Substitutions in an antibody Fv against a Cytophagales globin

The target is a globin domain-containing protein from Cytophagales: MTFHQIQLIKGSYQLVAALPAEAVGQLFYDRLFTTAPEVRPLFSRTSVPEQSRKLLATLTYVITRLDQLDSVVADVEALARRHVRYGVQEHHYDAVGQALLWTLEQGLGKAWTPEVQAAWQACYTLLSGAMLDATQRPEHLPSHTPH

The starting Fv, with its heavy (H:) and light (L:) chains each numbered sequentially: VH: QVQLPESGPRLVKPSETLSLTCSVSGESISETFGSWTWIRQHPGKGLEWIGNIFNGVIINYSPSLKTRLTISIDTSKNQFYLRLNSATAADTAVYYCARENPEISSDYNPDFYTDVWGQGTTVTVSS VL: DIVMTQSPLSLPVTPGEPASISCRSSQSLLNPLRPNQLDWYLQKPGQSPQLLIYLASNRASGVPDRFSGSGSGTYFTLKISRVEAEDVGVYYCMQGLRAPFTFGQGTKVEIK

Here is the predicted structure of the unmutated complex.
């Protein structure tokens, strides 16, 4: 991701963060489960309002640390390794990405440009790629180190 | 209290560059949540959106002007710029700068926010 | 491009009477998070435009309550419940859903 793309994401996220978190999250999950109902079992039975708060908190965490991209990727990979037993596949991340980008388009309105779209797509591709690599590789080689 | 005086040459020769400055007073461009916009009005005609810059970084251009148009910002001077290359008589208009839609970030009723327009500056493109 | 069509283009009025202006968009202006991306502006004679209504129905700060906006999707209306002499000028609708952001042709309101 370029420095300009990081600036586009930070600038556009301020607009999304100003919207009610529950409304944004509800729109995302409604879109996701309508367009890809097969992903529903991968999500908690937790209420949509609680899931929406977690989604926005996670987005805030990532967006505020884009200037430390190596740290962000490492944190995302660690999260993915803890959840490897869910059987997440590439088409699941594709479905989530499409729903997320669509939701951002609605929330950003006038601020949704081809450049903003490309920046968010690049960010999501990087993060989802890191998560897929972590879930598709052995987290650890057979350990031979002392403990 | 926010004021948006436009400035620049009022007469531009065909094929030359039309350059305008919007000088923002009463608030900081770098701290404003919203967009800074150029709009023009041809003689005896309606309003035409030209382009904007959102949150200091997100730029939209009118597709009909995009190949000739540059919008930019200088936060240290609190100024917002329009450059339109290869001017023609069809570019003769009153040019406005404006601030749009500050209510997106409000925790309160949106009715408390005010949209602001400059007074406009007339640019004539003529030999 | 989203085309905005206003009707009428000229509206002579008598002070104290109601007035109504319509605006039709070539595409729906609904957005699930900020529905009805349509604004109304007034340009009084010799003045810059001023915002009257945003998001179809919200009055801007300082706009008298005789102005109201309504409509959804593709058809919108601006109403003035009792026209005053200071209300003369050209009224524009504008869509804010998708660039290029476009205005209607304008409706000239004048005292007959």
């Amino acid at each position: 991701m370029t420095f300009h793309q990081i600036q586009l994401i930070k600038g556009s996220y301020q607009l999304v963060a100003a919207l009610p978190a529950e409304a944004v999250g509800q729109l995302f999950y409604d879109r996701l489960f309508t367009t890809a109902p097969e992903v529903r079992p991968l999500f908690s039975r937790t209420s949509v309002p609680e899931q929406s708060r977690k989604l926005l908190a996670t987005l805030t965490y990532v967006i505020t640390r884009l200037d430390q991209l190596d740290s962000v990727v490492a944190d995302v990979e660690a999260l993915a390794r803890r959840h490897v037993r869910y059987g997440v596949q590439e088409h699941h991340y594709d479905a989530v990405g499409q729903a997320l980008l669509w939701t951002l388009e609605q929330g950003l309105g006038k601020a949704w440009t081809p450049e903003v779209q490309a920046a968010w797509q690049a960010c999501y591709t990087l993060l989802s790629g890191a998560m897929l690599d972590a879930t598709q590789r052995p987290e650890h080689l057979p350990s031979h180190t002392p403990h | 209290q926010v004021q948006l005086p436009e400035s620049g040459p009022r007469l531009v020769k065909p094929s030359e560059t039309l350059s305008l400055t919007c000088s923002v007073s009463g608030e900081s461009i770098s701290e404003t949540f919203g967009s800074w916009t150029w709009i023009r009005q041809h003689p005896g005609k309606g309003l035409e959106w030209i382009g904007n810059i959102f949150n200091g970084v997100i730029i939209n251009y009118s597709p009909s002007l995009k190949t000739r148009l540059t919008i930019s910002i200088d936060t240290s001077k609190n100024q917002f710029y329009l450059r339109l290359n290869s001017a023609t008589a069809a570019d003769t208009a009153v040019y406005y700068c404006a601030r749009e839609n500050p209510e997106i970030s409000s925790d309160y009723n949106p009715d408390f926010y005010t949209d602001v327009w400059g007074q406009g500056t007339t640019v004539t493109v003529s030999s | 491009d989203i085309v905005m069509t206003q009707s009428p283009l000229s509206l002579p009025v008598t002070p104290g009477e109601p007035a109504s202006i319509s605006c039709r968009s070539s595409q729906s202006l609904l957005n699930p998070l900020r529905p009805n991306q349509l604004d109304w502006y007034l340009q009084k004679p010799g003045q810059s435009p001023q915002l009257l209504i945003y998001l179809a129905s919200n009055r801007a700060s300082g706009v008298p309550d005789r102005f109201s906006g309504s409509g959804s999707g593709t058809y919108f209306t601006l109403k003035i419940s009792r026209v005053e002499a200071e209300d003369v000028g050209v009224y524009y609708c504008m869509q804010g859903l998708r660039a290029p952001f476009t205005f209607g042709q304008g409706t000239k309101v004048e005292i007959k």

All structures and binding effects here are model predictions, and experiments might show otherwise.

Q: Does H:V57S + H:S105T + L:G96A improve binding, or is it a liability?

A: It is a predicted liability, and the starting design is kept. Before the change, H:Val57 in CDR-H2 rests against target Gln7, L:Gly96 in CDR-L3 grazes target Lys110, and H:Ser105 in CDR-H3 has no consistent partner. The mutant cannot be placed reliably on the target, so its contacts are unknown. Lost valine packing or crowding near the lysine could be responsible, but no substitution can be singled out.

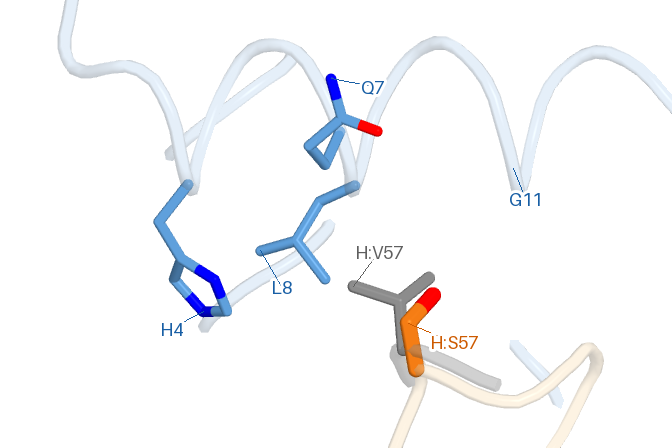
H:V57S, with the old side chain in gray, the new one in orange, and target His4, Gln7, Leu8 and Gly11 in blue. The close-ups each come from a single predicted structure, whose polar contacts are dashed; some don't hold up in repeat predictions, and the text doesn't count them.

Q: Will the target be bound less tightly after H:F33R + H:P102G + H:Y108E?

A: No, more tightly by prediction, and this mutant becomes the best design so far. H:Phe33 in CDR-H1 lies against target Gln14, Leu15 and Ala18, whereas the arginine only brushes Leu15. The other positions, both in CDR-H3, make no lasting contact before or after. The contacts do not explain the gain, which belongs to the set as a whole.

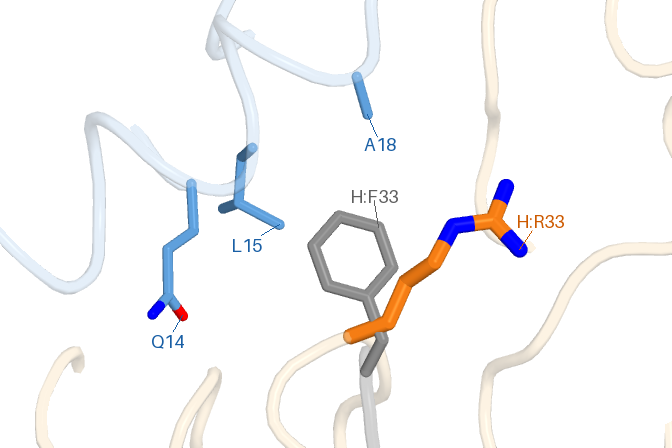
H:F33R beside target Gln14, Leu15 and Ala18.

Q: Does H:F112Y impair binding of this antibody to the target?

A: No; predicted binding is left intact, though the substitution is not adopted. Either residue at this CDR-H3 position hydrogen-bonds through its own backbone to target Lys110, a bond that needs no particular side chain. The tyrosine gives up the phenylalanine's packing against target Leu15, apparently at little cost.

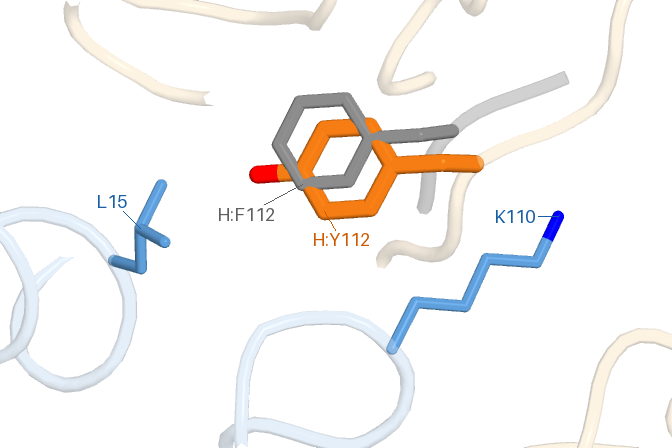
H:F112Y with target Leu15 and Lys110.

Q: Does H:P110L help binding, or is it a liability?

A: It is computed to be a liability, so the best design so far is unchanged. H:Pro110 in CDR-H3 sits against target Leu19. The leucine meets target Leu15 instead, while H:Phe112 gains packing against target Lys110. Exchanging one hydrophobic partner for another does not obviously explain the loss, though proline's restraint on the loop may be useful in this particular sequence.

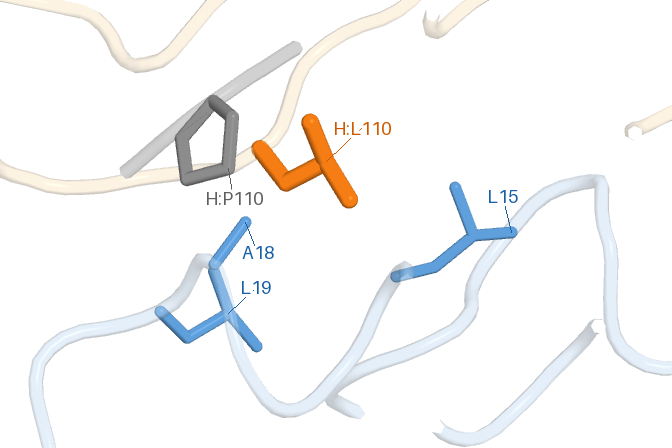
H:P110L near target Leu15, Ala18 and Leu19.

Q: Will the target be held less tightly after H:D107T?

A: No, about equally tightly in the model, and the aspartate stays. H:Asp107 in CDR-H3 only skims target Pro20, and the threonine has no steady partner. H:Phe112 again picks up packing against target Lys110. A position so peripheral seems to have little need of its negative charge.

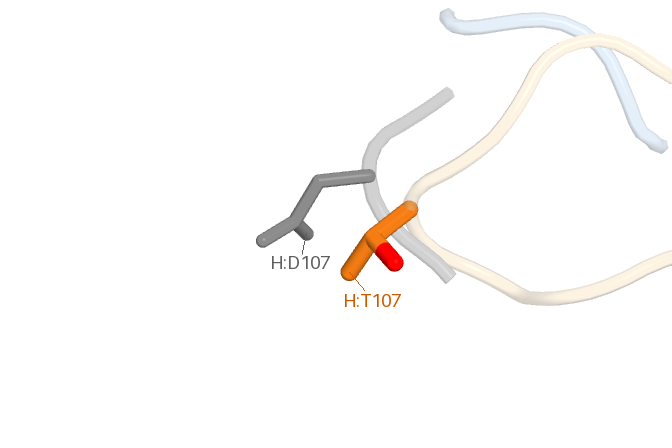
H:D107T, with no target residue close enough to be drawn.

Q: Does H:I59T + H:P110L impair binding to the target?

A: No, it improves predicted binding, and both substitutions are carried forward. H:Leu110 again trades target Leu19 for Leu15, but now H:Ile104 takes over Leu19, H:Glu108 reaches target Ala23, and H:Glu100 lies against target Lys110. In exchange, L:Asn31 loses its hydrogen bond to the backbone of target Gln106, and L:Pro32 leaves target Leu27 and Gln106.

Since the leucine alone is unfavorable, H:I59T makes the difference in this pairing, although it is not tested by itself. This CDR-H2 position merely grazes target Thr113 with either side chain, so its effect is probably indirect, perhaps a shift in pose that favors CDR-H3 over CDR-L1.

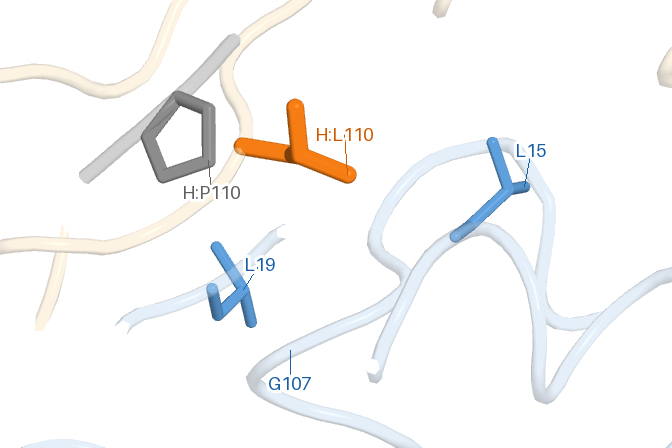
H:P110L with target Leu15, Leu19 and Gly107, the old binder overlaid on the new pose.

Q: Is H:E100Y + L:L33I an improvement or a liability?

A: It is a liability in the prediction and is dropped. H:Glu100 in CDR-H3 forms a salt bridge with target Lys110; tyrosine still lies against the lysine but cannot pair with its charge. In CDR-L1, L:Leu33 nestles among target Leu27, Trp102 and Gln106, and isoleucine, which branches closer to the backbone, loses the tryptophan. Either loss could matter, and a new hydrogen bond from L:Gln37 to target Lys110 evidently does not compensate.

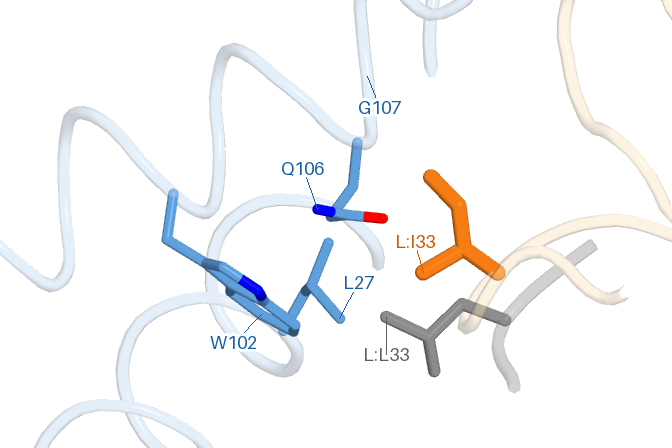
L:L33I among target Leu27, Trp102, Gln106 and Gly107.

Q: Will the target be bound less tightly after H:I104P?

A: Yes, weaker binding is expected, so the isoleucine remains. H:Ile104 in CDR-H3 covers target Leu19, while proline finds no stable contact. Packing also disappears between H:Val57 and target Gln7, H:Glu108 and target Ala23, and L:Leu33 and target Trp102, although L:Asn31 and L:Pro32 return to target Gln106 and Leu27. Such widespread changes suggest that proline's constrained backbone reshapes the loop and shifts the whole Fv.

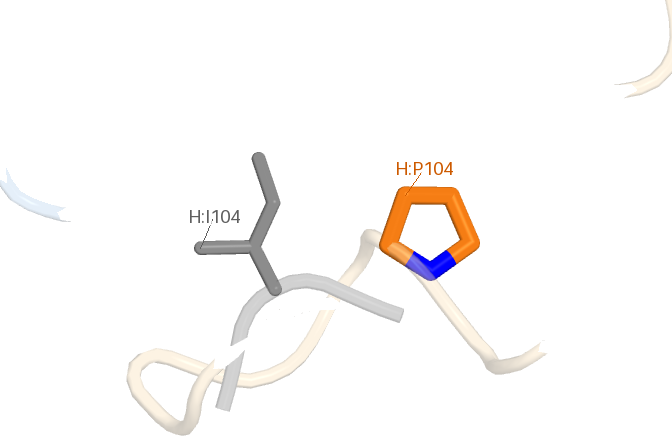
H:I104P, with the old binder overlaid on the new pose and no target residue near enough to be drawn.

Q: Does H:N60G + H:I104L + H:L110I impair binding?

A: Yes, modelled binding is impaired, and none of these is kept. In CDR-H2, glycine removes the hydrogen bond from H:Asn60 to the backbone of target Lys110. In CDR-H3, H:Leu104 leaves target Leu19 and only brushes Ala18, while H:Ile110 settles on target Ala18 in place of Leu15. Elsewhere, L:Leu33 loses target Trp102 and L:Arg34 its bond to the backbone of target Gln106, as L:Asn31 and L:Pro32 regain contact. The leucine and isoleucine swaps preserve hydrophobicity, so shape may matter here, but their effect cannot be separated from the glycine's.

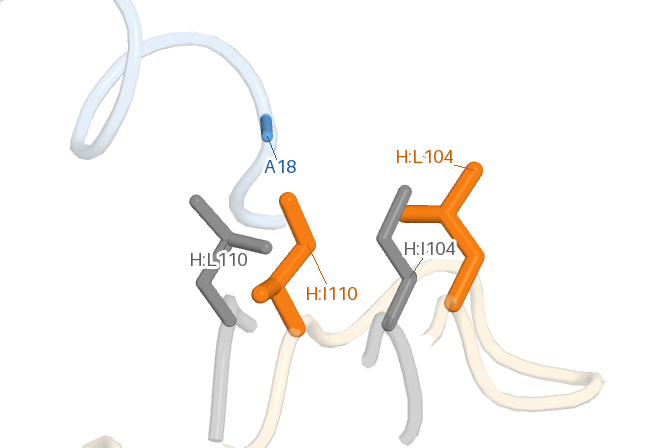
H:L110I + H:I104L near target Ala18, the old binder overlaid on the new pose.

Q: Does H:N109L improve binding, or is it a liability?

A: It improves predicted binding and gives a new best design so far. Both side chains at this CDR-H3 position lightly touch target Leu19, Leu27, Gln106 and Gly107, and the visible gain is that H:Ile104 also rests on target Ala18. A plausible inference is that leucine suits the neighborhood of the target's leucines better than a polar amide, which is costly to take out of water without a hydrogen-bond partner.

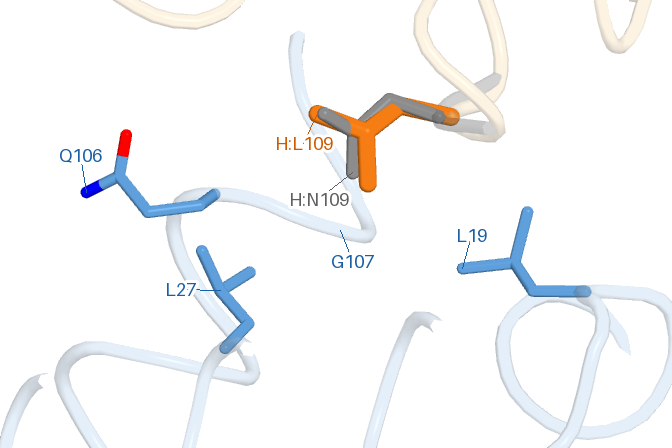
H:N109L facing target Leu19, Leu27, Gln106 and Gly107.

Q: Will the target be bound less tightly after H:F112Y in this newer design?

A: No, about equally tightly by computation, and phenylalanine is retained. Here H:Phe112 lies against target Lys110. Tyrosine keeps that contact, extends it to target Leu108 and Gly109, and hydrogen-bonds to the Leu108 backbone. The new bond may only repay the cost of stripping water from the hydroxyl.

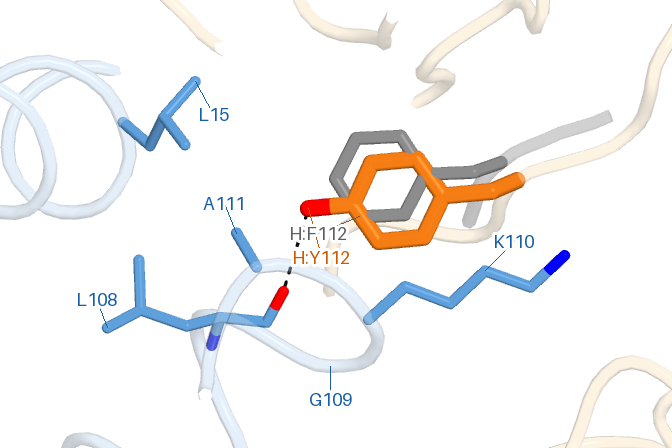
H:F112Y with target Leu15, Leu108, Gly109, Lys110 and Ala111.

Q: Does H:T59G + H:L110T + L:F101Y impair binding to the target?

A: Yes, predicted binding is severely impaired, and the mutant is discarded. H:Leu110 now spans target Leu15 and Leu19, and the smaller, polar threonine holds neither. H:Ile104 also loses its packing with target Leu19, H:Val57 with target Leu8, and H:Glu100 with target Lys110. H:Gly59 remains at the margin, though it may loosen CDR-H2. In CDR-L3, L:Tyr101 keeps the phenylalanine's contact with target Lys110 and adds a hydrogen bond to its backbone. Lost hydrophobic packing is a likely cause, which new hydrogen bonds fail to offset, but no substitution is isolated.

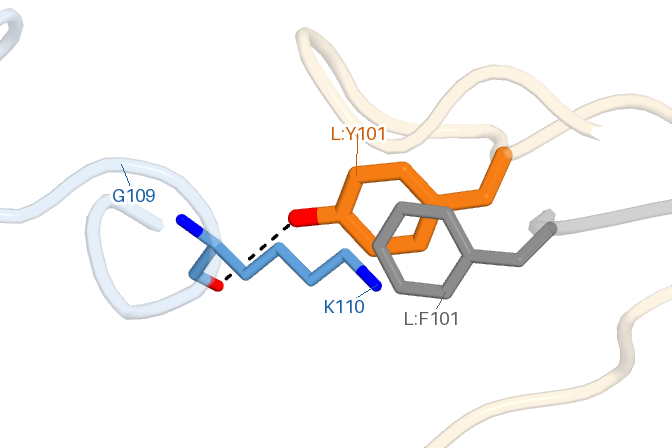
L:F101Y beside target Gly109 and Lys110.

Q: Does H:N55F benefit binding, or is it a liability?

A: It is a large predicted liability, so the asparagine stays. H:Asn55 in CDR-H2 hydrogen-bonds to the backbone of target Gly11, where the lack of a side chain leaves the helix accessible. Phenylalanine cannot make this bond and lies across target Gly11, Gln14 and Leu15. Despite some new contacts elsewhere, H:Ile104 comes away from target Ala18 and Leu19, and H:Glu108 from target Ala23. The bulky ring may therefore both remove a polar anchor and disturb the seating of CDR-H3.

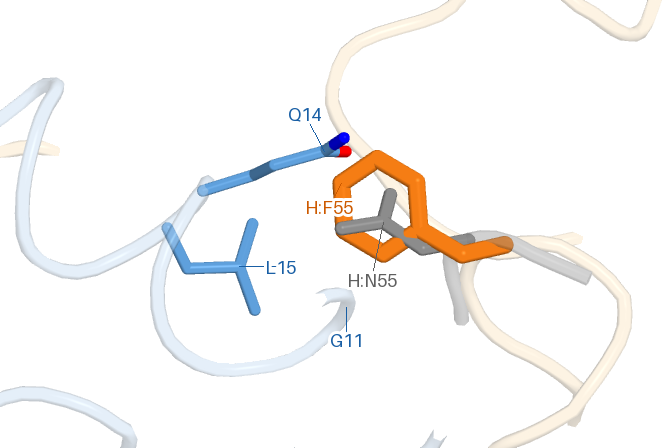
H:N55F against target Gly11, Gln14 and Leu15.

Q: Will the target be held less tightly after H:D107T + H:F112Y?

A: No, the predicted hold is about the same, and the best design so far stands. Neither H:Asp107 nor its replacement engages the target. H:Tyr112 again bonds to the backbone of target Leu108 and rests on Gly109 and Lys110, while H:Ile104 loses target Ala18. The outcome agrees with the neutral effect of each substitution alone.

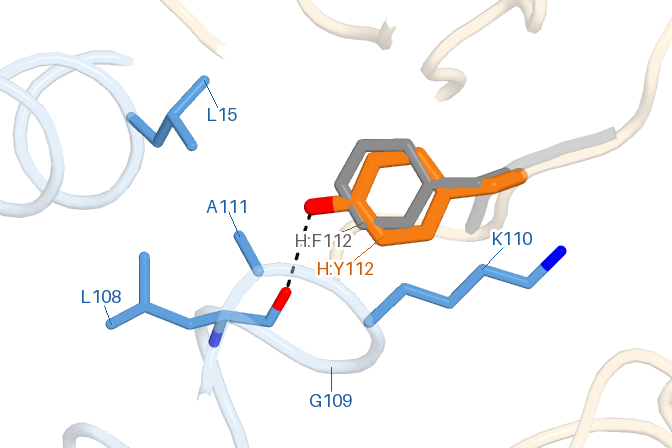
H:F112Y near target Leu15, Leu108, Gly109, Lys110 and Ala111.

The best design overall carries H:F33R + H:I59T + H:P102G + H:Y108E + H:N109L + H:P110L and is predicted to bind far better than the start, with a confidently modelled interface: VH: QVQLPESGPRLVKPSETLSLTCSVSGESISETRGSWTWIRQHPGKGLEWIGNIFNGVITNYSPSLKTRLTISIDTSKNQFYLRLNSATAADTAVYYCARENGEISSDELLDFYTDVWGQGTTVTVSS VL: DIVMTQSPLSLPVTPGEPASISCRSSQSLLNPLRPNQLDWYLQKPGQSPQLLIYLASNRASGVPDRFSGSGSGTYFTLKISRVEAEDVGVYYCMQGLRAPFTFGQGTKVEIK

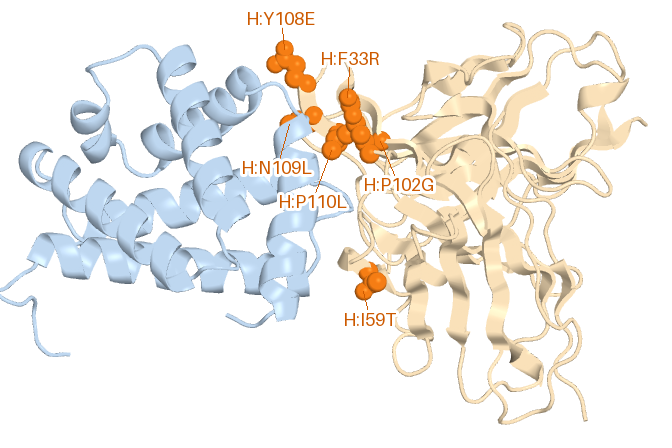
The whole final complex, with the target in pale blue, the binder in pale orange, and side chains that differ from the start as orange spheres.

The predictions favor a binder that covers target Leu15, Ala18 and Leu19 with aliphatic side chains, here H:Ile104 and H:Leu110, with H:Leu109 nearby and H:Glu108 resting on target Pro20 and Ala23. H:Leu110 beats proline only when accompanied by H:Thr59. At target Lys110, they favor an acidic partner, H:Glu100, amid the aromatic rings of H:Phe54, H:Phe112 and L:Phe101. Along the target's first helix, the small polar H:Asn55 bonds to the Gly11 backbone, while H:Val57 and H:Ile58 supply nonpolar packing. On the light-chain side, L:Leu33 fits against target Leu27, Trp102 and Gln106, and L:Arg34 bonds to the Gln106 backbone.

The predictions disfavor a bulky ring in place of H:Asn55 and proline in place of H:Ile104. Less certainly, because the evidence comes from combined substitutions, they argue against removing the charge of H:Glu100, replacing H:Val57 or H:Leu110 with small polar residues, or interchanging leucine and isoleucine where they pack. Threonine for H:Asp107 and tyrosine for H:Phe112 are tolerated but bring no predicted gain.